# A nanobody against an ArsR family regulator

The target is an ArsR family transcriptional regulator from Eremococcus coleocola.

Target sequence: MQHEHELVQIFKLLGHPIRLTIVKLLSDADHMTVGAIVDAVELPQPTVSQQLAKLKAGNIVDAERAGTNVKYSLSNPIVKQIVKDIK

Starting nanobody, numbered sequentially along the chain: QVQLVESGGGLVQAGGSLRLSCAASGYTDSINFMGWYRQAPGKERELVAGISRRFDLTYYADSVKGRFTISRDNAKNTVYLQMNSLKPEDTAVYYCAAFAGRPPRPLYWGQGTQVTVSS

Computed backbone of the complex, before any changes:
């Protein structure tokens, strides 16, 4: 039942067009800065940052400091497999 | 370099509908994003709905999901906001916004159109 609860939370988080698109972008790259994600999706940065925060709180992405920038990467192994399968 | 003109605002009863239009002119080929913000008296301006050229990606604020629909007519460089099931809390000045070109991309703003929803 713990596995099913995690899957439900993952589907709730990925059931959002912006979050799904961000996750797909991160599956194609090792990591991306917030600025690179904003440039790719062409939405206002506060909107993108809010969605990234939701993905991080749900343990789908990690944020890592690289100098003065924060880089996001896809960290959840279940999500990595889902995105790989839905190409 | 980009001008935005809103239309379609007005007074409507709760439960009713309005359709807002925003026509872009000028250097419209480089527009990457168009959207609708709203500002009620004493509140901050908030993004209500937006459409990105990339991935045909749409955004809706939680407060309007299922009630508002954004659409774009690329031939006319126009975006529409269909607002259904209107509530008194939707009362605000609605602003069309766009950004274009390369980063940094400042928002271009329209003059705003008043939407008033009476109970």
């Amino acid at each position: 039942m713990q596995h099913e609860h995690e899957l439900v939370q993952i589907f709730k988080l990925l059931g959002h067009p912006i979050r799904l698109t961000i996750v797909k972008l991160l599956s194609d790259a090792d990591h991306m800065t917030v600025g690179a994600i904003v440039d790719a999706v062409e939405l206002p940065q506060p909107t993108v940052s809010q969605q990234l925060a939701k993905l991080k709180a749900g343990n789908i992405v990690d944020a890592e400091r690289a100098g003065t920038n924060v880089k996001y990467s896809l960290s959840n192994p279940i999500v990595k497999q889902i995105v790989k399968d839905i190409k | 370099q980009v001008q935005l003109v809103e239309s379609g605002g007005g007074l409507v009863q709760a439960g009713g509908s309005l359709r807002l239009s925003c026509a872009a002119s000028g250097y419209t080929d480089s527009i990457n994003f168009m959207g609708w913000y709203r500002q009620a008296p004493g509140k901050e301006r908030e993004l209500v709905a937006g459409i990105s050229r990339r991935f045909d990606l749409t955004y809706y604020a939680d407060s309007v999901k299922g009630r508002f629909t954004i659409s774009r007519d690329n031939a006319k460089n126009t975006v529409y906001l269909q607002m259904n099931s209107l509530k008194p809390e939707d009362t605000a000045v609605y602003y069309c916004a766009a950004f274009a070109g390369r980063p940094p991309r400042p928002l271009y703003w329209g003059q705003g159109t008043q939407v008033t929803v009476s109970s």

All structures and outcomes here were predicted by computation, and none was tested experimentally.

## Around the target's E42 loop

Trial 1 made the swap N32→R in the binder's CDR1, where the asparagine had packed against and hydrogen-bonded to target E42. Computed binding went up, and this variant became the reference. The arginine kept the packing and formed a salt bridge with E42, probably a better match for the carboxylate than a neutral amide.

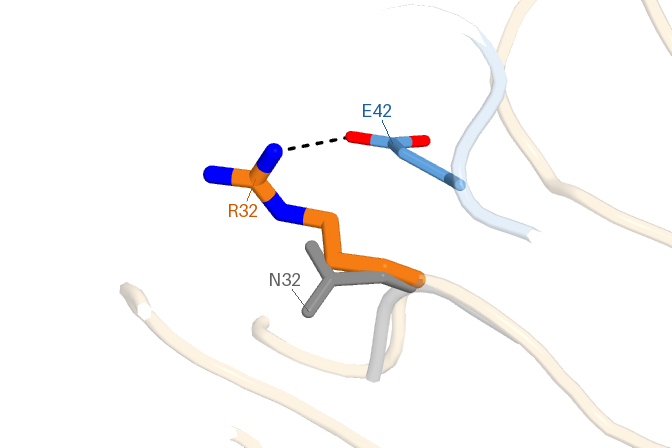
N32→R beside target E42, with the old side chain gray, the new one orange and target residues blue. Each close-up shows one of several predicted models, with close polar atoms joined by dashes; the discussion ignores those that don't recur across predictions.

Trial 2 tested Y59→F in CDR2, at a tyrosine resting on target I18 and T47. The modelled interaction got weaker. Phenylalanine kept both contacts and added target L43, but the pose shifted and binder S52 lost its hold on target V41, E42 and L43. The tyrosine hydroxyl may have helped set the binder's orientation.

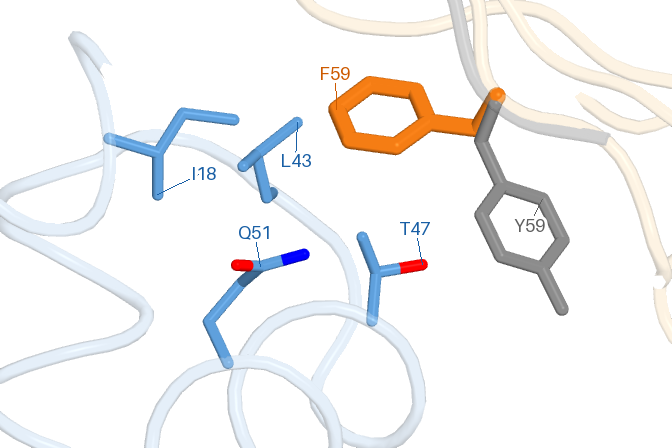
Y59→F with target I18, L43, T47 and Q51.

Trial 3 introduced F99→W in CDR3, whose phenylalanine lay against target E42, L43 and P44. The variant was a much poorer predicted binder. Tryptophan retained those contacts and reached target V38, while binder P103 parted from target D39. The larger ring may have displaced CDR3, despite touching more of the target.

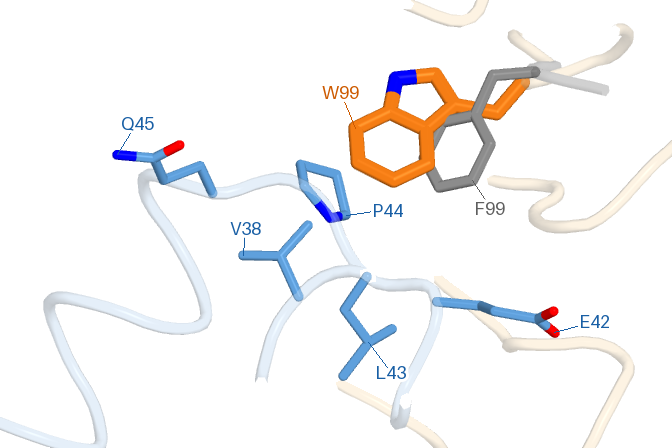
F99→W with target V38 and E42 through Q45.

Trial 4 combined S52→L and R54→F in CDR2. The serine had hydrogen-bonded to the target's V41 backbone and packed against E42 and L43; the arginine had touched target E42, with a backbone hydrogen bond. Computed binding fell sharply, and no reliable pose emerged. Two greasy side chains may have suited this polar spot badly, though their effects could not be separated.

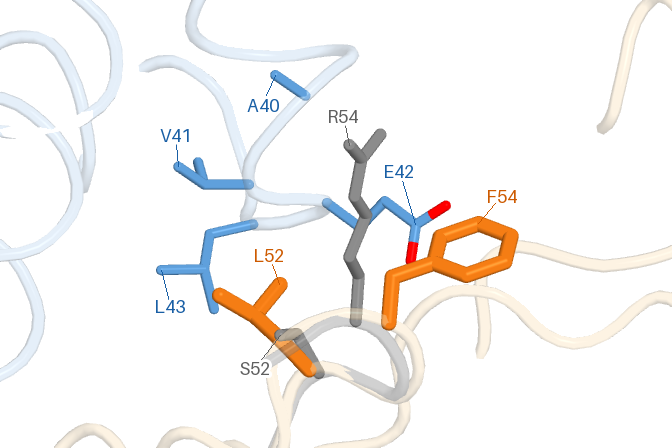
S52→L and R54→F with target A40 through L43.

In trial 5, F33→W enlarged the CDR1 ring that covered target L43 and P44. The swap was expected to hurt severely. The binder could not be placed with confidence, suggesting little room for anything larger than phenylalanine.

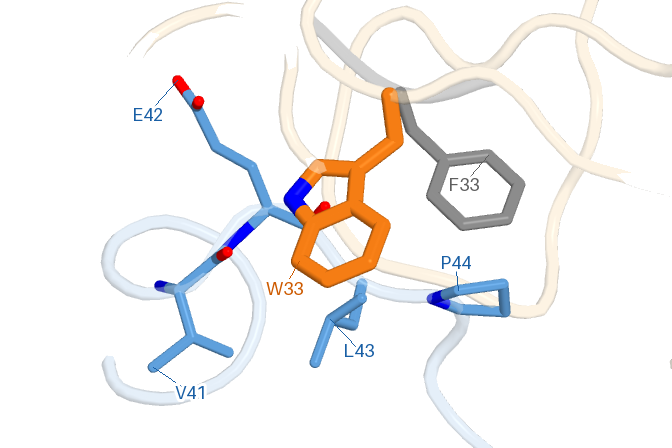
F33→W with target V41 through P44.

Trial 6 made R105→K in CDR3, where the reference's arginine only grazed target D39 and E42. The modelled interaction became much weaker, with no dependable pose. Such faint contacts did not explain the loss, especially as lysine preserved the charge.

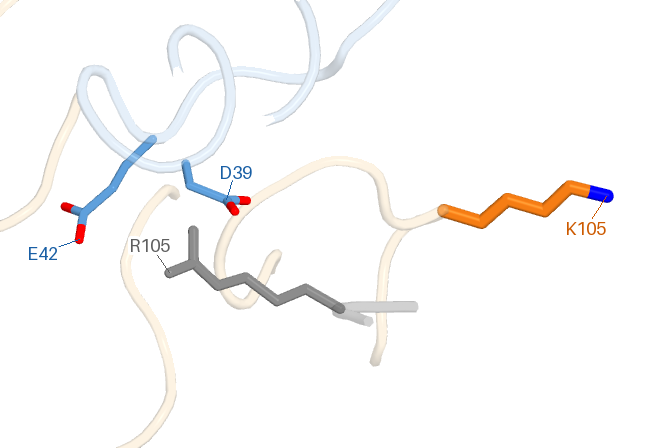
R105→K with target D39 and E42.

## CDR2 and its neighboring loops

Trial 7 tested R54→T, shortening the CDR2 side chain that leaned on target E42. Computed binding was essentially unchanged, so the reference kept its arginine. Threonine preserved the backbone hydrogen bond and made another hydrogen bond to E42. A small polar group apparently served about as well as a positive charge.

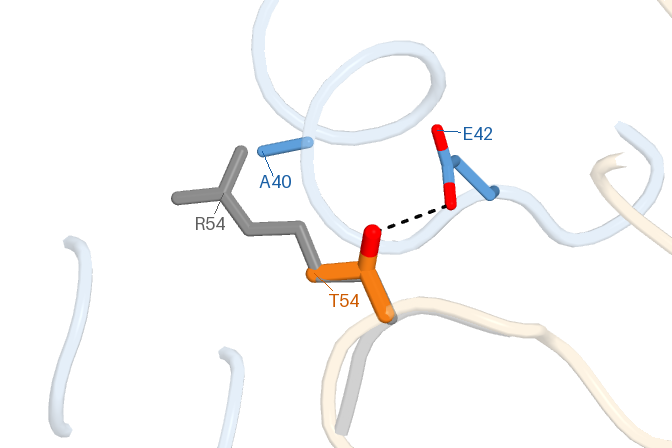
R54→T with target A40 and E42.

Trial 8 paired F33→Y, at the ring over target L43 and P44, with T58→L, at a CDR2 residue that brushed target I18. The variant was predicted to bind far more weakly, and its placement was uncertain. An added hydroxyl at position 33 might have crowded the site, as tryptophan seemed to, but the leucine could also have been responsible.

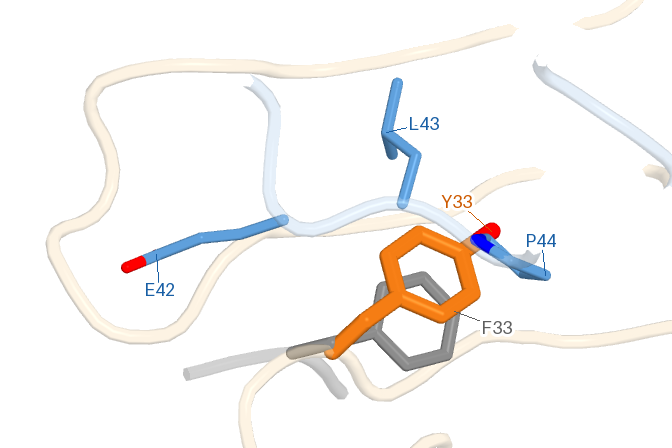
F33→Y with target E42, L43 and P44.

Trial 9 made F55→H in CDR2, where phenylalanine had packed against target T21. The modelled interaction stayed about level, and the swap was not kept. Histidine still touched T21, and binder R54 gained a salt bridge to target E42. This site seemed to accept a more polar ring.

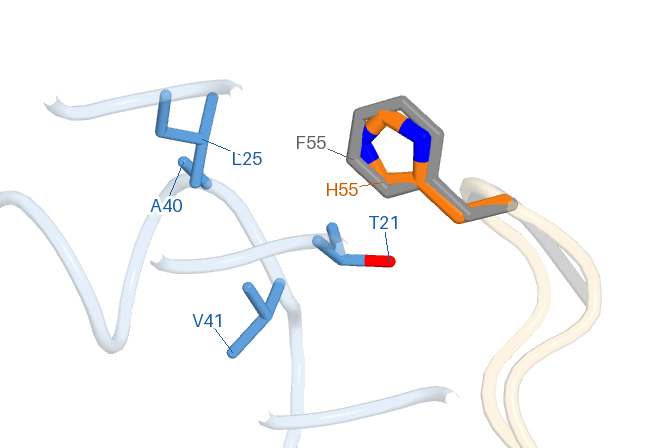
F55→H with target T21, L25, A40 and V41.

In trial 10, P103→G replaced a CDR3 proline that rested on target D39. Computed binding went down steeply. Glycine made no lasting contact, and although binder R102 formed a salt bridge with D39, the bridge from binder R32 to target E42 disappeared, as did the contacts of binder S52 with target V41 and L43. Proline's rigidity had probably helped hold the loop in shape.

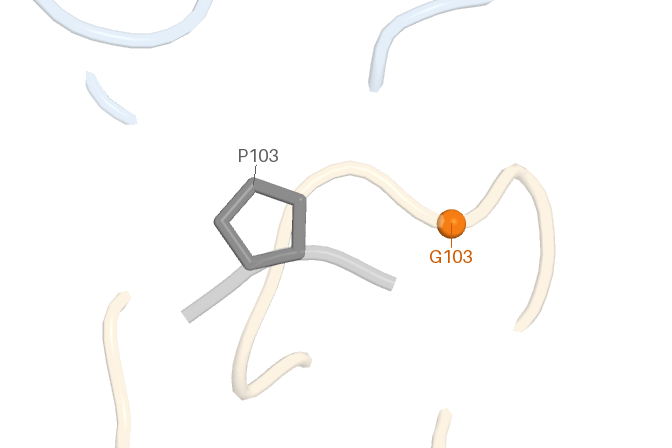
P103→G in the binder.

Trial 11 tried F55→V, removing the ring beside target T21. It was expected neither to help nor to hurt, and the reference stood. Valine packed against target V41 instead. Binder R54 and R105 gained salt bridges to target E42 and D39, respectively, while binder S52 lost touch with target L43. The gains and losses may have cancelled.

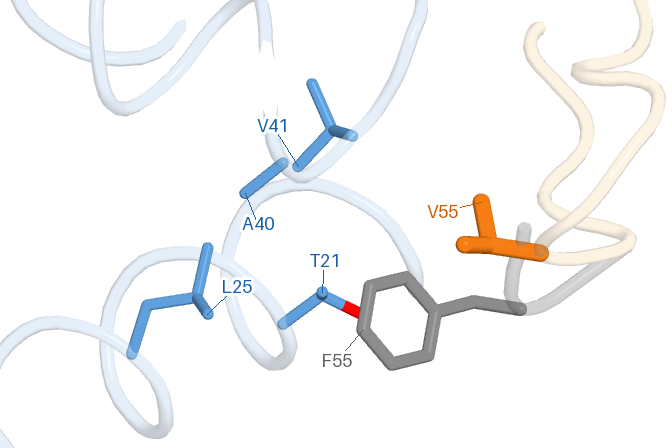
F55→V with target T21, L25, A40 and V41.

## CDR2 against the target's helices

Trial 12 made L57→T at a leucine nestled among target P17, T21 and V41. The result was a far poorer predicted binder with no trustworthy pose. Shorter and more polar, threonine probably could not cover this largely nonpolar patch.

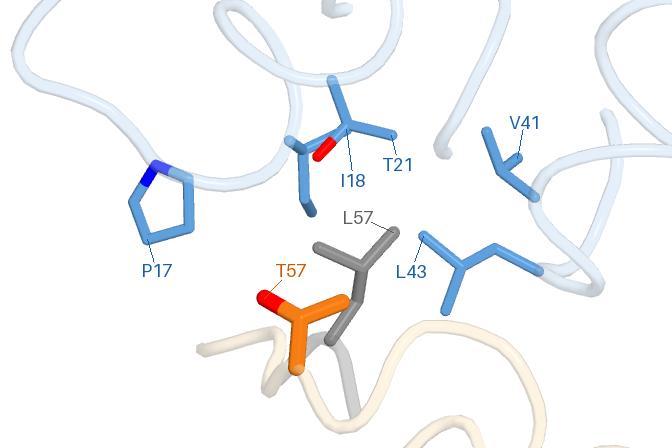
L57→T with target P17, I18, T21, V41 and L43.

Trial 13 tested S52→I, at the serine hydrogen-bonded to the target's V41 backbone. Computed binding dropped heavily, and the binder found no convincing position. Isoleucine, like the leucine in trial 4, added bulk and lacked a hydroxyl, so the site appeared to need a small hydrogen-bonding residue.

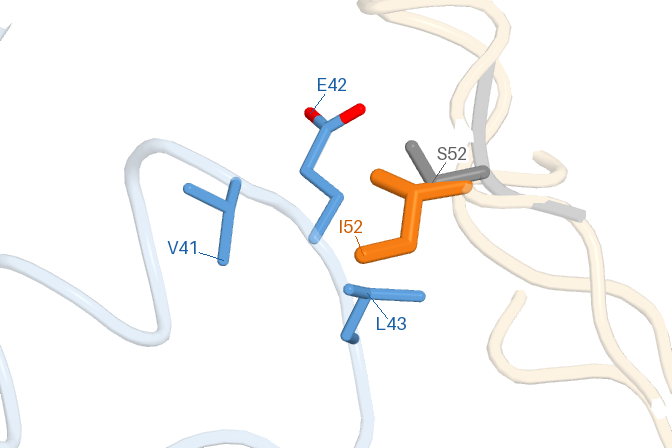
S52→I with target V41, E42 and L43.

Trial 14 joined Y59→M, at the tyrosine on target I18 and T47, to R105→I, at the arginine skimming target D39 and E42. Together they were expected to hurt greatly, and the pose was unresolved. Both positions had already proved sensitive to milder swaps, so either could have caused the loss.

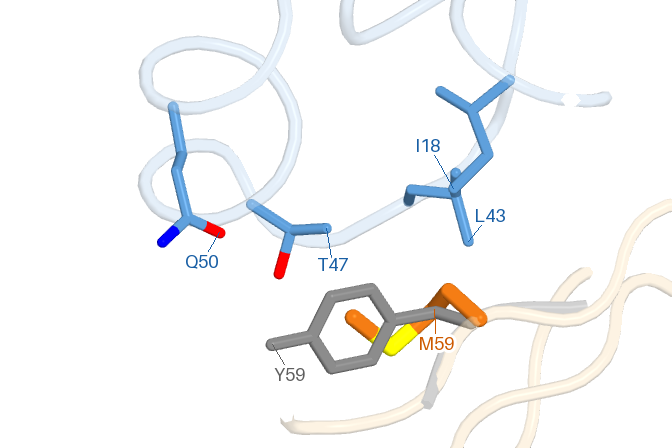
Y59→M with target I18, L43, T47 and Q50.

Trial 15 placed a charge where the same tyrosine met target I18 and T47, with Y59→E. This variant was predicted to bind more weakly. Glutamate hydrogen-bonded to target H16 but gave up the tyrosine's packing, and binder S52 again lost its contacts with target V41, E42 and L43. Taken with trial 2, this suggested that both ring and hydroxyl mattered.

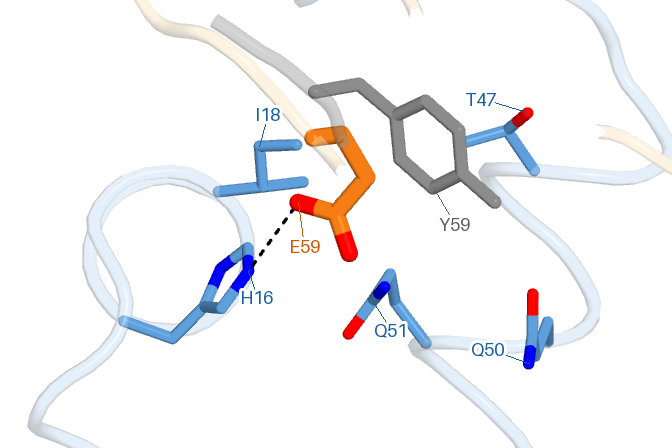
Y59→E with target H16, I18, T47, Q50 and Q51.

Trial 16 combined L57→T and Y59→H, whose original side chains together covered target P17, I18, T21, V41 and T47. The modelled interaction weakened greatly, leaving no credible pose. L57→T had done as much alone, so the histidine's own effect remained unknown.

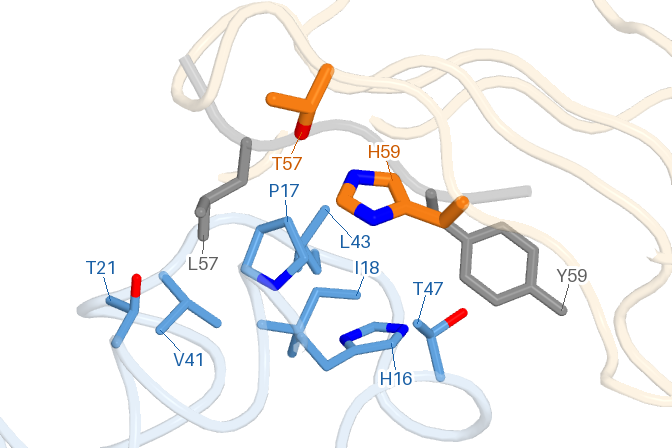
L57→T and Y59→H with target H16, P17, I18, T21, V41 and T47.

Trial 17 made F55→M, beside target T21, and L57→S, at the leucine touching target P17, T21 and V41. Computed binding went far down, and the arrangement of the complex was again uncertain. Because position 55 had tolerated two swaps, losing the leucine was the likelier cause, although this pair could not establish it.

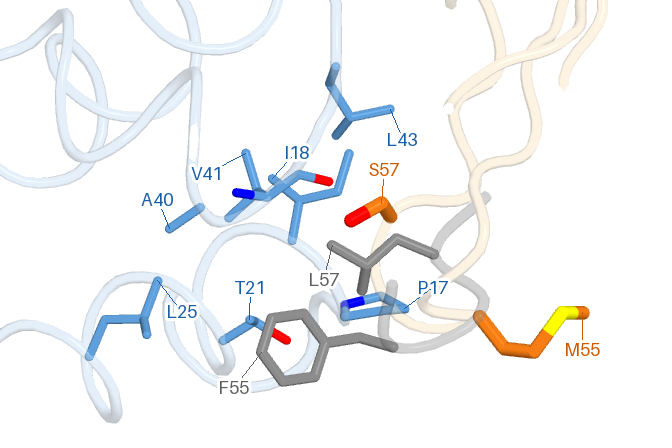
F55→M and L57→S with target P17, I18, T21, L25 and V41.

Trial 18 paired R53→I, at a CDR2 arginine in marginal contact with target E42, with F55→V, at the ring on target T21. The variant was predicted to bind more tightly and became the reference. Isoleucine made no persistent target contact, while valine packed against target V41 and E42. Binder R54 traded its backbone hydrogen bond to E42 for a salt bridge, and binder S52 stopped packing against E42. In the framework, binder L47 met target T47, and binder D62 formed a salt bridge with target K54. Since F55→V alone had been neutral, R53→I probably contributed indirectly, by itself or together with the valine.

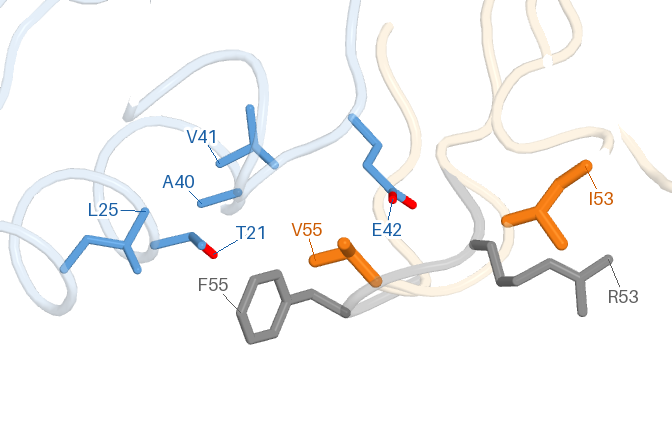
R53→I and F55→V with target T21, L25, A40, V41 and E42.

## What the target wants from a binder

The best design carried N32→R, R53→I and F55→V. It was a much better predicted binder than the starting nanobody, although its modelled interface was only moderately certain.

Final sequence: QVQLVESGGGLVQAGGSLRLSCAASGYTDSIRFMGWYRQAPGKERELVAGISIRVDLTYYADSVKGRFTISRDNAKNTVYLQMNSLKPEDTAVYYCAAFAGRPPRPLYWGQGTQVTVSS

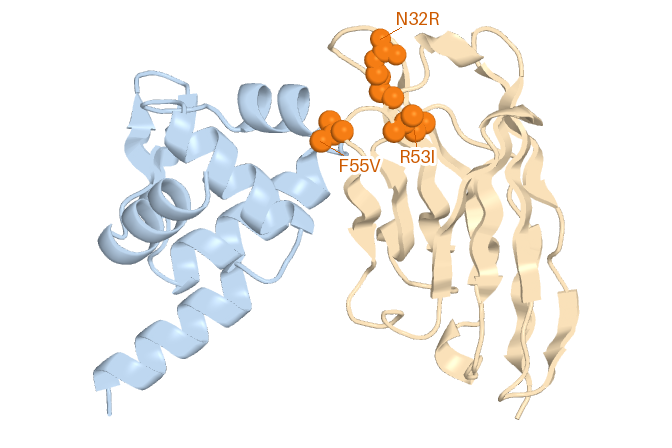
The final complex, with the target pale blue, the binder pale orange and side chains that differ from the start as orange spheres.

The predictions favored positive charge around target E42, which formed salt bridges with binder R32, R54 and R105 in the final model. Arginine improved on asparagine at position 32 and outperformed lysine at 105, whereas 54 also accepted threonine. Close by, they favored the small S52, hydrogen-bonded to the target's backbone.

For nonpolar packing, the predictions favored binder F33 and F99 over target L43 and P44, binder L57 against target P17, T21 and V41, and binder Y59 on target I18 and T47. Binder position 55 was permissive, with valine doing best in the company of I53.

The swaps to avoid, by these predictions, were tryptophan at binder positions 33 or 99, bulky hydrophobic residues at 52, short polar ones at 57, glycine at 103, and the replacements tried for Y59. New contacts often failed to compensate when existing ones were disturbed.